The target was a 2-isopropylmalate synthase LeuA allosteric (dimerisation) domain-containing protein from an unclassified Deinococcus.

Target sequence, possibly a single domain: MRDPWSDDVRQRLEVLVRFGCEVRYSTDPDRDTTTPYSVEIYYGGERIAFEQEGDINTAAAFAYINAVARLRDLGLLISAE

Starting nanobody, numbered sequentially like the target: QVQLQESGGGLVQAGGSLRLSCAASAALSDLNDHGWYRQAPGKERAAAAAAIGKTDETAADSVKGRFTISRDNAKNTVYLQMNSLKPEDTAVYYCAAGFLTFGGRFYWGQGTQVTVSS

Predicted complex (target, then binder):
Amino acid sequence: MRDPWSDDVRQRLEVLVRFGCEVRYSTDPDRDTTTPYSVEIYYGGERIAFEQEGDINTAAAFAYINAVARLRDLGLLISAE
Amino acid sequence: QVQLQESGGGLVQAGGSLRLSCAASAALSDLNDHGWYRQAPGKERAAAAAAIGKTDETAADSVKGRFTISRDNAKNTVYLQMNSLKPEDTAVYYCAAGFLTFGGRFYWGQGTQVTVSS
Repeated sequence: MRDPWSDDVRQRLEVLVRFGCEVRYSTDPDRDTTTPYSVEIYYGGERIAFEQEGDINTAAAFAYINAVARLRDLGLLISAE
Repeated sequence: QVQLQESGGGLVQAGGSLRLSCAASAALSDLNDHGWYRQAPGKERAAAAAAIGKTDETAADSVKGRFTISRDNAKNTVYLQMNSLKPEDTAVYYCAAGFLTFGGRFYWGQGTQVTVSS
């Protein structure tokens, strides 16, 4: 298995990637052990979401929700209507 | 078009509880992802709780054990139960719901203010 994502998380991140986002993730053993996982989402070279949690899929779910909200705020993603 | 309307915010003393509601104008059973995020003036938006597809409901570490996300499909409503509130929880709380696919839809509420006094 090449990525750490659950099926649901993977699907949502893939949509963001096709929208033009880049997803980065890491585990850092030198960080606080309570939130060793981080997920970042970039659009146009800017970081639009950054989450650190004790579970990689939790971090990704939060990053996804925040990225969608940020893209809306930037006028890049609006309601379908 | 789905509209989301938050309610249940207000002024509460530290240690108190609030339940936020997020009413949807259409059936929530078609909206597989939902979550709550919050923003205080001058701070970055932060996720508080989310449920994504079949993933169990989860909460941010800063509110874990205090906040619980849930939904009632019969009422087309998503809830955020907030217990043991602290002044640092003061923010505008927004709900979001949708299913972002190719051509998918995602919707956001207008926000409800929560103010926690010491």

All structures and binding outcomes were predicted in silico from a model's assessment of the interface, and none was measured.

## Mutant 1: I52A, F102W, Y107F

Together, I52A, F102W and Y107F decreased predicted affinity relative to the starting nanobody, which remained the template. Binder Ile52 in CDR2 had rested against target Asp8, Arg12, Ala61, Tyr64 and Ile65. In CDR3, Phe102 had met target Val15 and Arg18, while Tyr107 had no persistent partner. Shortening Ile52 may have left a gap, but the mutant could not be placed reliably, and no single substitution could be blamed.

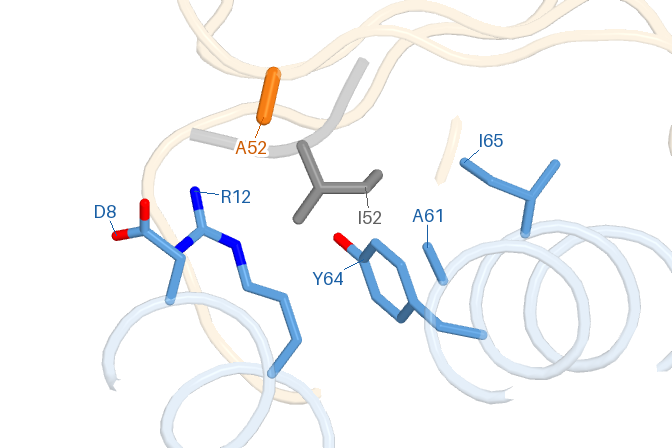
I52A overlaid on the template's pose near target Asp8, Arg12, Ala61, Tyr64 and Ile65, with the old side chain gray, the new one orange and target residues blue. These views use one predicted model apiece and draw its polar contacts as dashes; the text follows the consensus of the predictions, so the two can differ.

## Mutant 2: N32D

N32D left predicted affinity essentially unchanged and was not kept. Both side chains at this CDR1 position only grazed target Arg12, so the added negative charge produced no salt bridge. Neighboring binder Asp33 traded packing against target Tyr64 for packing against Arg12, and binder Phe102 lost target Arg18.

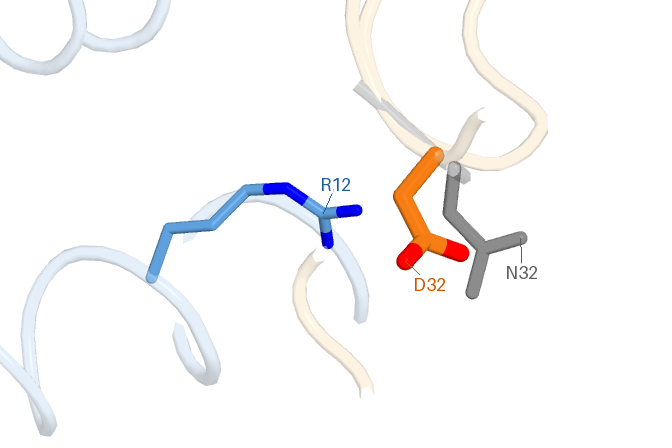
N32D beside target Arg12.

## Mutant 3: A50N

A50N was disfavored by the calculation and was dropped. Binder Ala50 in CDR2 had lain against target Phe62, and the asparagine version yielded no dependable binding geometry. A larger, polar amide probably fitted poorly against that aromatic ring.

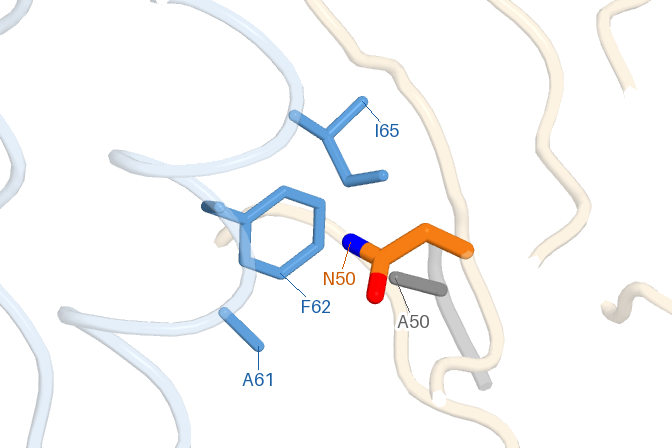
A50N near target Ala61, Phe62 and Ile65.

## Mutant 4: N32G, D56F, G104I

Combining N32G, D56F and G104I gave a far better predicted binder, which became the template. Neither Asp56 in CDR2 nor Gly104 in CDR3 had engaged the target consistently. Now Phe56 lay against target Val9 and Asn57, and Ile104 reached target Val68, while Gly32 gave up the marginal contact with Arg12. Binder Tyr37 and Asp61 gained hydrogen bonds to target Asn66 and Thr34, respectively, and Asp61 no longer crowded the like charge of target Glu53. Added nonpolar burial plausibly contributed, although the three substitutions were not separated.

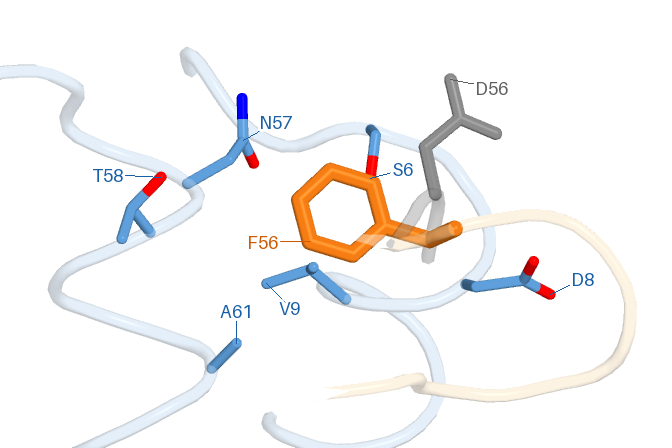
D56F near target Val9, Asn57 and Ala61, with the previous binder overlaid on the new pose.

## Mutant 5: D33K, G35R, L100D

D33K, G35R and L100D were predicted to impair binding severely and were discarded. Binder Asp33 had formed a salt bridge with target Arg12 and a hydrogen bond with Tyr64, whereas Gly35 in CDR1 and Leu100 in CDR3 lacked lasting contacts in this template. No trustworthy complex emerged. Lysine would bring a positive charge toward Arg12, though the other two new charges may also have mattered.

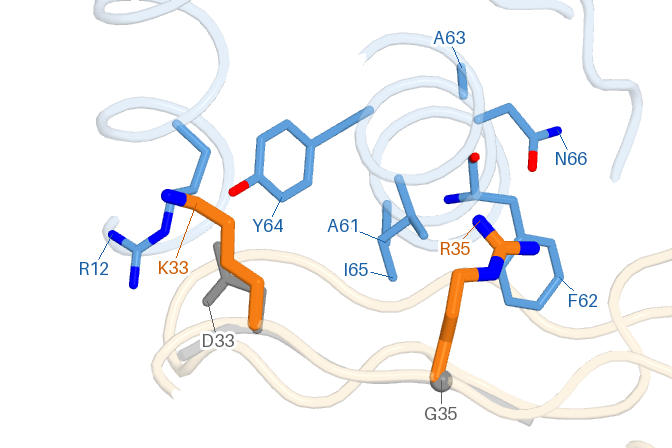
D33K and G35R overlaid on the template's pose near target Arg12, Phe62, Tyr64 and Ile65.

## Mutant 6: I52D

With I52D, predicted affinity fell sharply, and the template stood. Binder Ile52 had nestled among target Asp8, Arg12, Ala61 and Tyr64. Aspartate formed a salt bridge with Arg12 but also sat close to the negative Asp8. The binder shifted, costing Asp33 its packing and Tyr37 its hydrogen bond to target Asn66, although Phe56 gained contacts. The new ion pair apparently could not offset repulsion and lost nonpolar contact.

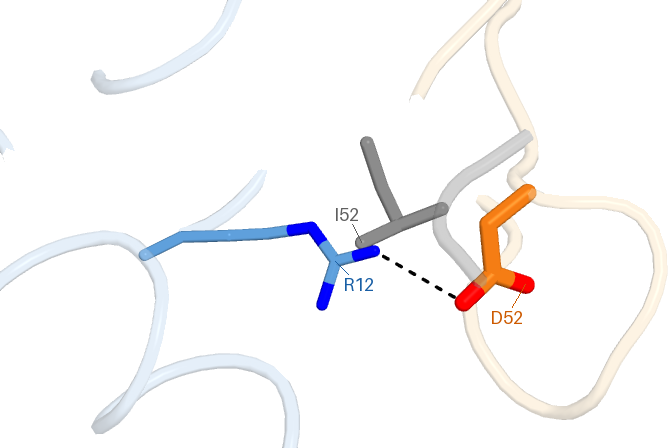
I52D beside target Arg12, with the previous binder overlaid on the new pose.

## Mutant 7: I52Y, F106Y

The pair I52Y and F106Y was inferior by the score and was set aside. Binder Tyr52 exchanged contact with target Asp8 for Ile65 and hydrogen-bonded to the Ala61 backbone. In CDR3, Tyr106 met target Ile65 and Val68 just as phenylalanine had. Binder Tyr37 switched its hydrogen bond from target Asn66 to the Ile65 backbone, and binder Asp61 lost its bond to Thr34. Extra bulk may have disturbed the fit, but neither substitution was isolated.

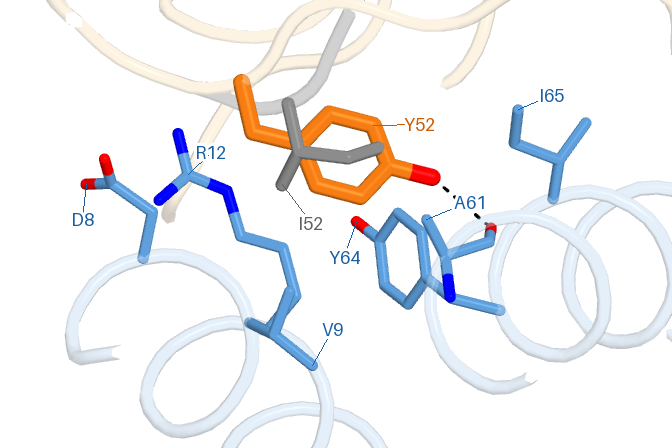
I52Y among target Asp8, Arg12, Ala61, Tyr64 and Ile65.

## Mutant 8: I52N, G103D

I52N with G103D produced a much poorer predicted binder, and neither was retained. The mutant's position on the target was unresolved. Binder Gly103 in CDR3 had made no regular contact, so losing the nonpolar packing of Ile52 was the more evident explanation, though a constrained or charged loop could have contributed.

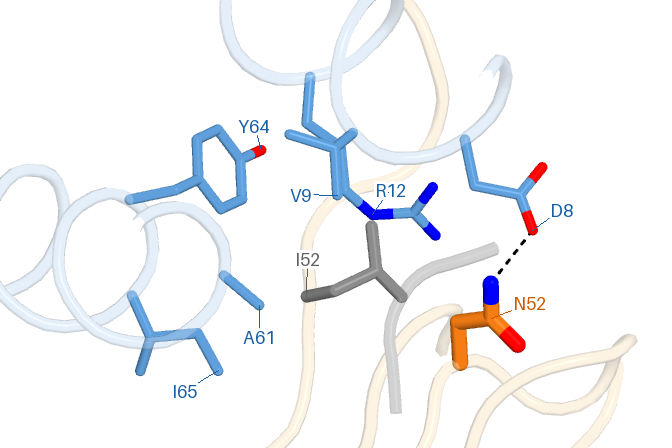
I52N near target Asp8, Arg12, Ala61 and Tyr64.

## Mutant 9: D33E, R105K, F106D

The calculation strongly disfavored D33E, R105K and F106D together, leaving the template in place. Binder Glu33 preserved the interactions with target Arg12 and Tyr64. In CDR3, Arg105 had contacted target Ser79 and formed a salt bridge with Glu81, whereas lysine only brushed Arg72. Asp106 paired with Arg72 but gave up the ring's contacts with Ile65 and Val68, and binder Ile104 also left Val68. Uncovering this hydrophobic patch was a likely cost.

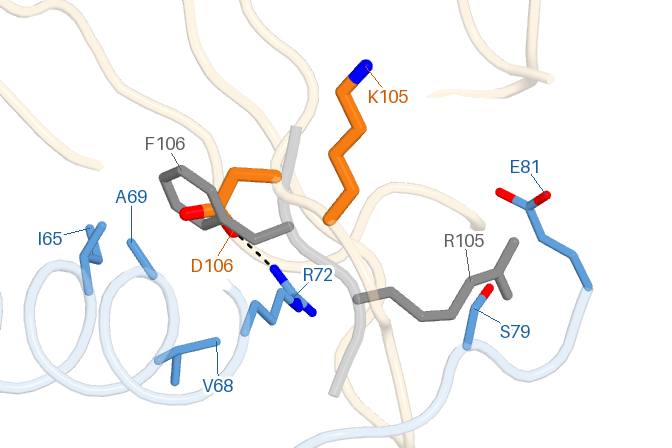
F106D and R105K near target Ile65, Val68, Arg72, Ser79 and Glu81.

## Mutant 10: I52N

I52N alone greatly decreased predicted affinity and was rejected. Where binder Ile52 had contacted target Asp8, Arg12, Ala61 and Tyr64, asparagine again gave no credible docked arrangement. G103D was therefore unnecessary for a large loss. As asparagine is close to isoleucine in size, its polarity was the likelier problem.

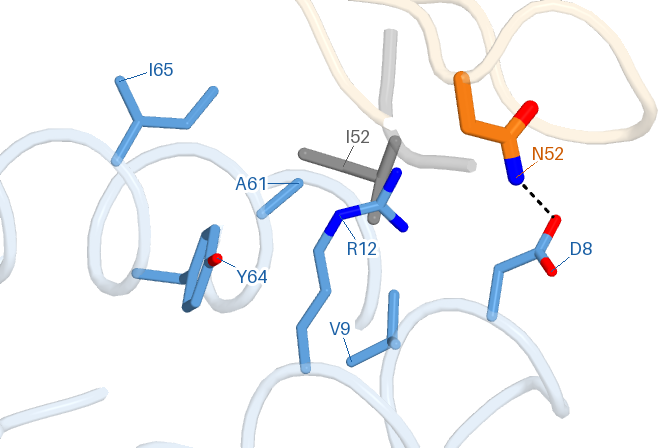
I52N alone, near target Asp8, Arg12, Ala61 and Tyr64.

## Mutant 11: I52A

On its own, I52A was predicted to impair binding, and isoleucine stayed. Binder Ala52 scarcely reached target Asp8 and Arg12 and no longer met Ala61 or Tyr64. Binder Asp61 also lost its hydrogen bond to target Thr34. The penalty was smaller than with aspartate or asparagine, suggesting that underfilling this site cost less than making it polar.

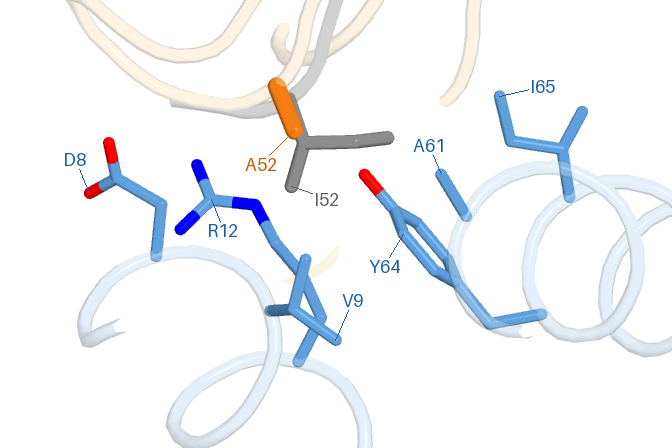
I52A near target Asp8, Arg12, Ala61 and Tyr64.

## Mutant 12: D33E, T58M

D33E plus T58M was far inferior by the score and was not adopted. Binder Thr58 in CDR2 had hydrogen-bonded to the target's own Thr58 and lain against Phe62, and the mutant found no convincing orientation. Glu33 had kept its target partners in mutant 9, which cast suspicion on the longer, hydroxyl-free methionine. However, both mutants containing Glu33 fared badly, so it could not be cleared.

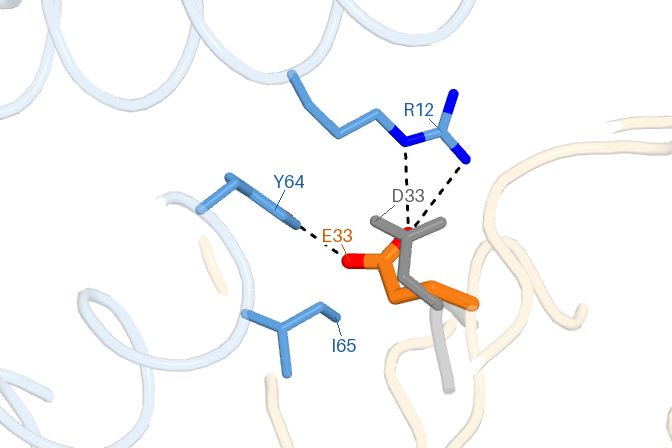
D33E near target Arg12, Tyr64 and Ile65.

## Mutant 13: F56S, L100S

Predicted affinity dropped steeply with F56S and L100S, so both were discarded. Binder Ser56 lost the ring's contacts with target Val9 and Asn57 and merely skimmed Ser6 and Asp8. Position 100 had no sustained contact before or after. Binder Ile104 gained target Val15, while Asp61 lost target Thr34. The result suggested that Phe56 mattered, although Leu100 might have supported the CDR3 conformation.

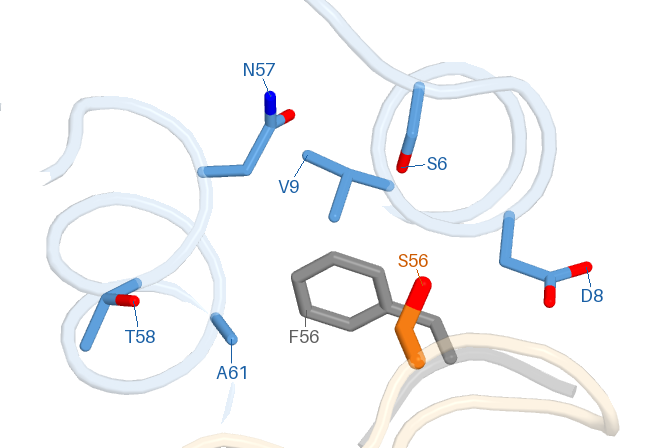
F56S near target Ser6, Asp8, Val9 and Asn57.

## Mutant 14: L31I, G32D

L31I and G32D were predicted to improve binding and entered the template. In CDR1, residue 31 remained uninvolved with the target, and Asp32 only just reached target Arg12. Elsewhere, binder Thr55 gained a backbone hydrogen bond to target Asp8, Phe56 reached Ala61, and Leu100 met Arg12. Since aspartate had offered no advantage over asparagine in mutant 2, the benefit may have come indirectly from loop shape. The contacts did not establish its source.

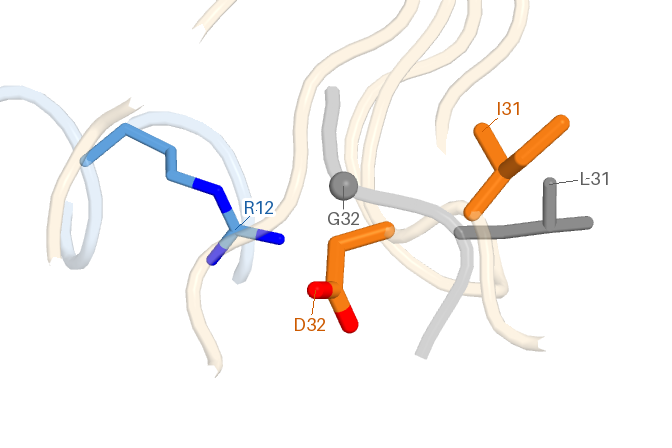
G32D and L31I near target Arg12.

## Mutant 15: D32N, E57T, T58V

The D32N, E57T and T58V mutant was heavily disfavored by the calculation and was not carried forward. Binder residue 32 still only grazed target Arg12, and residue 57 in CDR2 stayed disengaged. Val58 contacted target Thr58, Ala61 and Phe62 but could not form threonine's hydrogen bond. Binder Tyr37 and Thr55 also lost hydrogen bonds, to target Phe62 and Asp8 respectively. As in mutant 12, the missing hydroxyl was a plausible but unisolated cause.

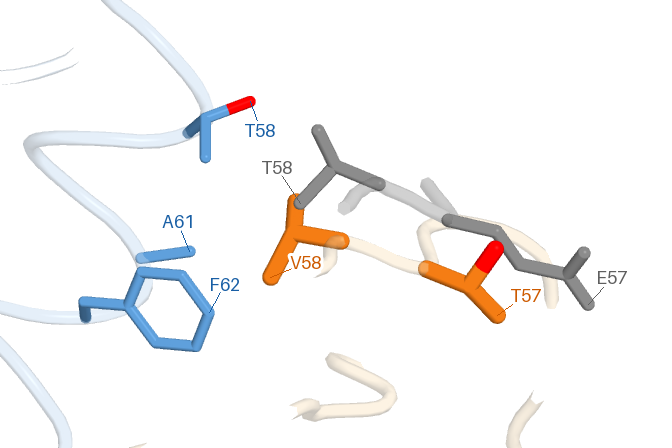
T58V and E57T near target Thr58, Ala61 and Phe62.

## Mutant 16: H34V

H34V increased predicted affinity and was kept. Binder His34 in CDR1 had no stable target partner, and valine made only glancing contact with target Ile65. The clearer change was in CDR3, where Ile104 settled against target Ile78 and formed a main-chain hydrogen bond with it, while Phe56 in CDR2 lost target Ala61. The smaller side chain may have allowed CDR3 to seat more closely.

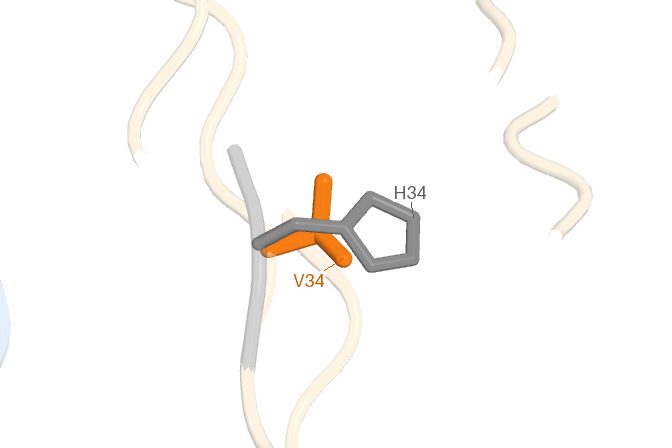
H34V, with no target residue near enough to be drawn.

## Resulting design

Mutant 16 was the best design, carrying L31I, N32D, H34V, D56F and G104I relative to the start. It was a far better predicted binder than the starting nanobody, and its interface was modelled with confidence.

Final sequence: QVQLQESGGGLVQAGGSLRLSCAASAALSDIDDVGWYRQAPGKERAAAAAAIGKTFETAADSVKGRFTISRDNAKNTVYLQMNSLKPEDTAVYYCAAGFLTFGIRFYWGQGTQVTVSS

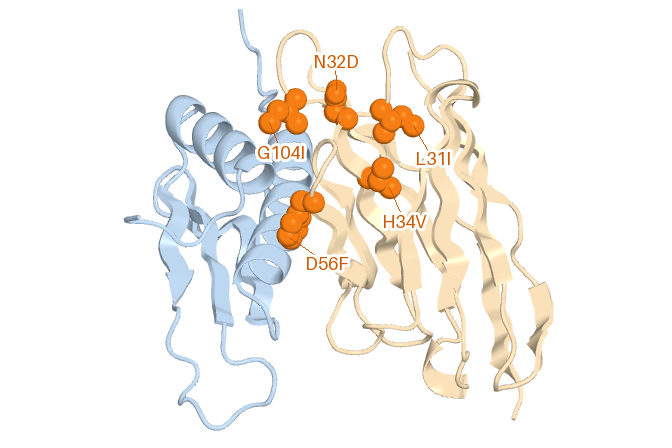
The final complex, with the target pale blue, the binder pale orange and side chains that differ from the start as orange spheres.

The predictions favored nonpolar coverage of the target's helical face. The clearest preference was for a medium-sized hydrophobic residue at binder position 52, with isoleucine lying among target Asp8, Arg12, Ala61 and Tyr64. Small Ala50 suited target Phe62. Evidence from combined substitutions supported aromatic Phe56 against target Val9 and Asn57, and Ile104 and Phe106 across the patch around target Tyr64, Ile65 and Val68. Behind these contacts, valine was favored over histidine at binder position 34.

The favored designs also kept specific polar pairings: binder Asp33 with target Arg12 and Tyr64, binder Thr58 with target Thr58, and binder Tyr37 with target Asn66. The predictions argued against shrinking or polarizing position 52 and against asparagine at 50. Less directly, they disfavored a positive charge at 33, loss of the hydroxyl at 58, and removal of the rings at 56 or 106. Both mutants that traded hydrophobic contact for a new salt bridge were much poorer predicted binders.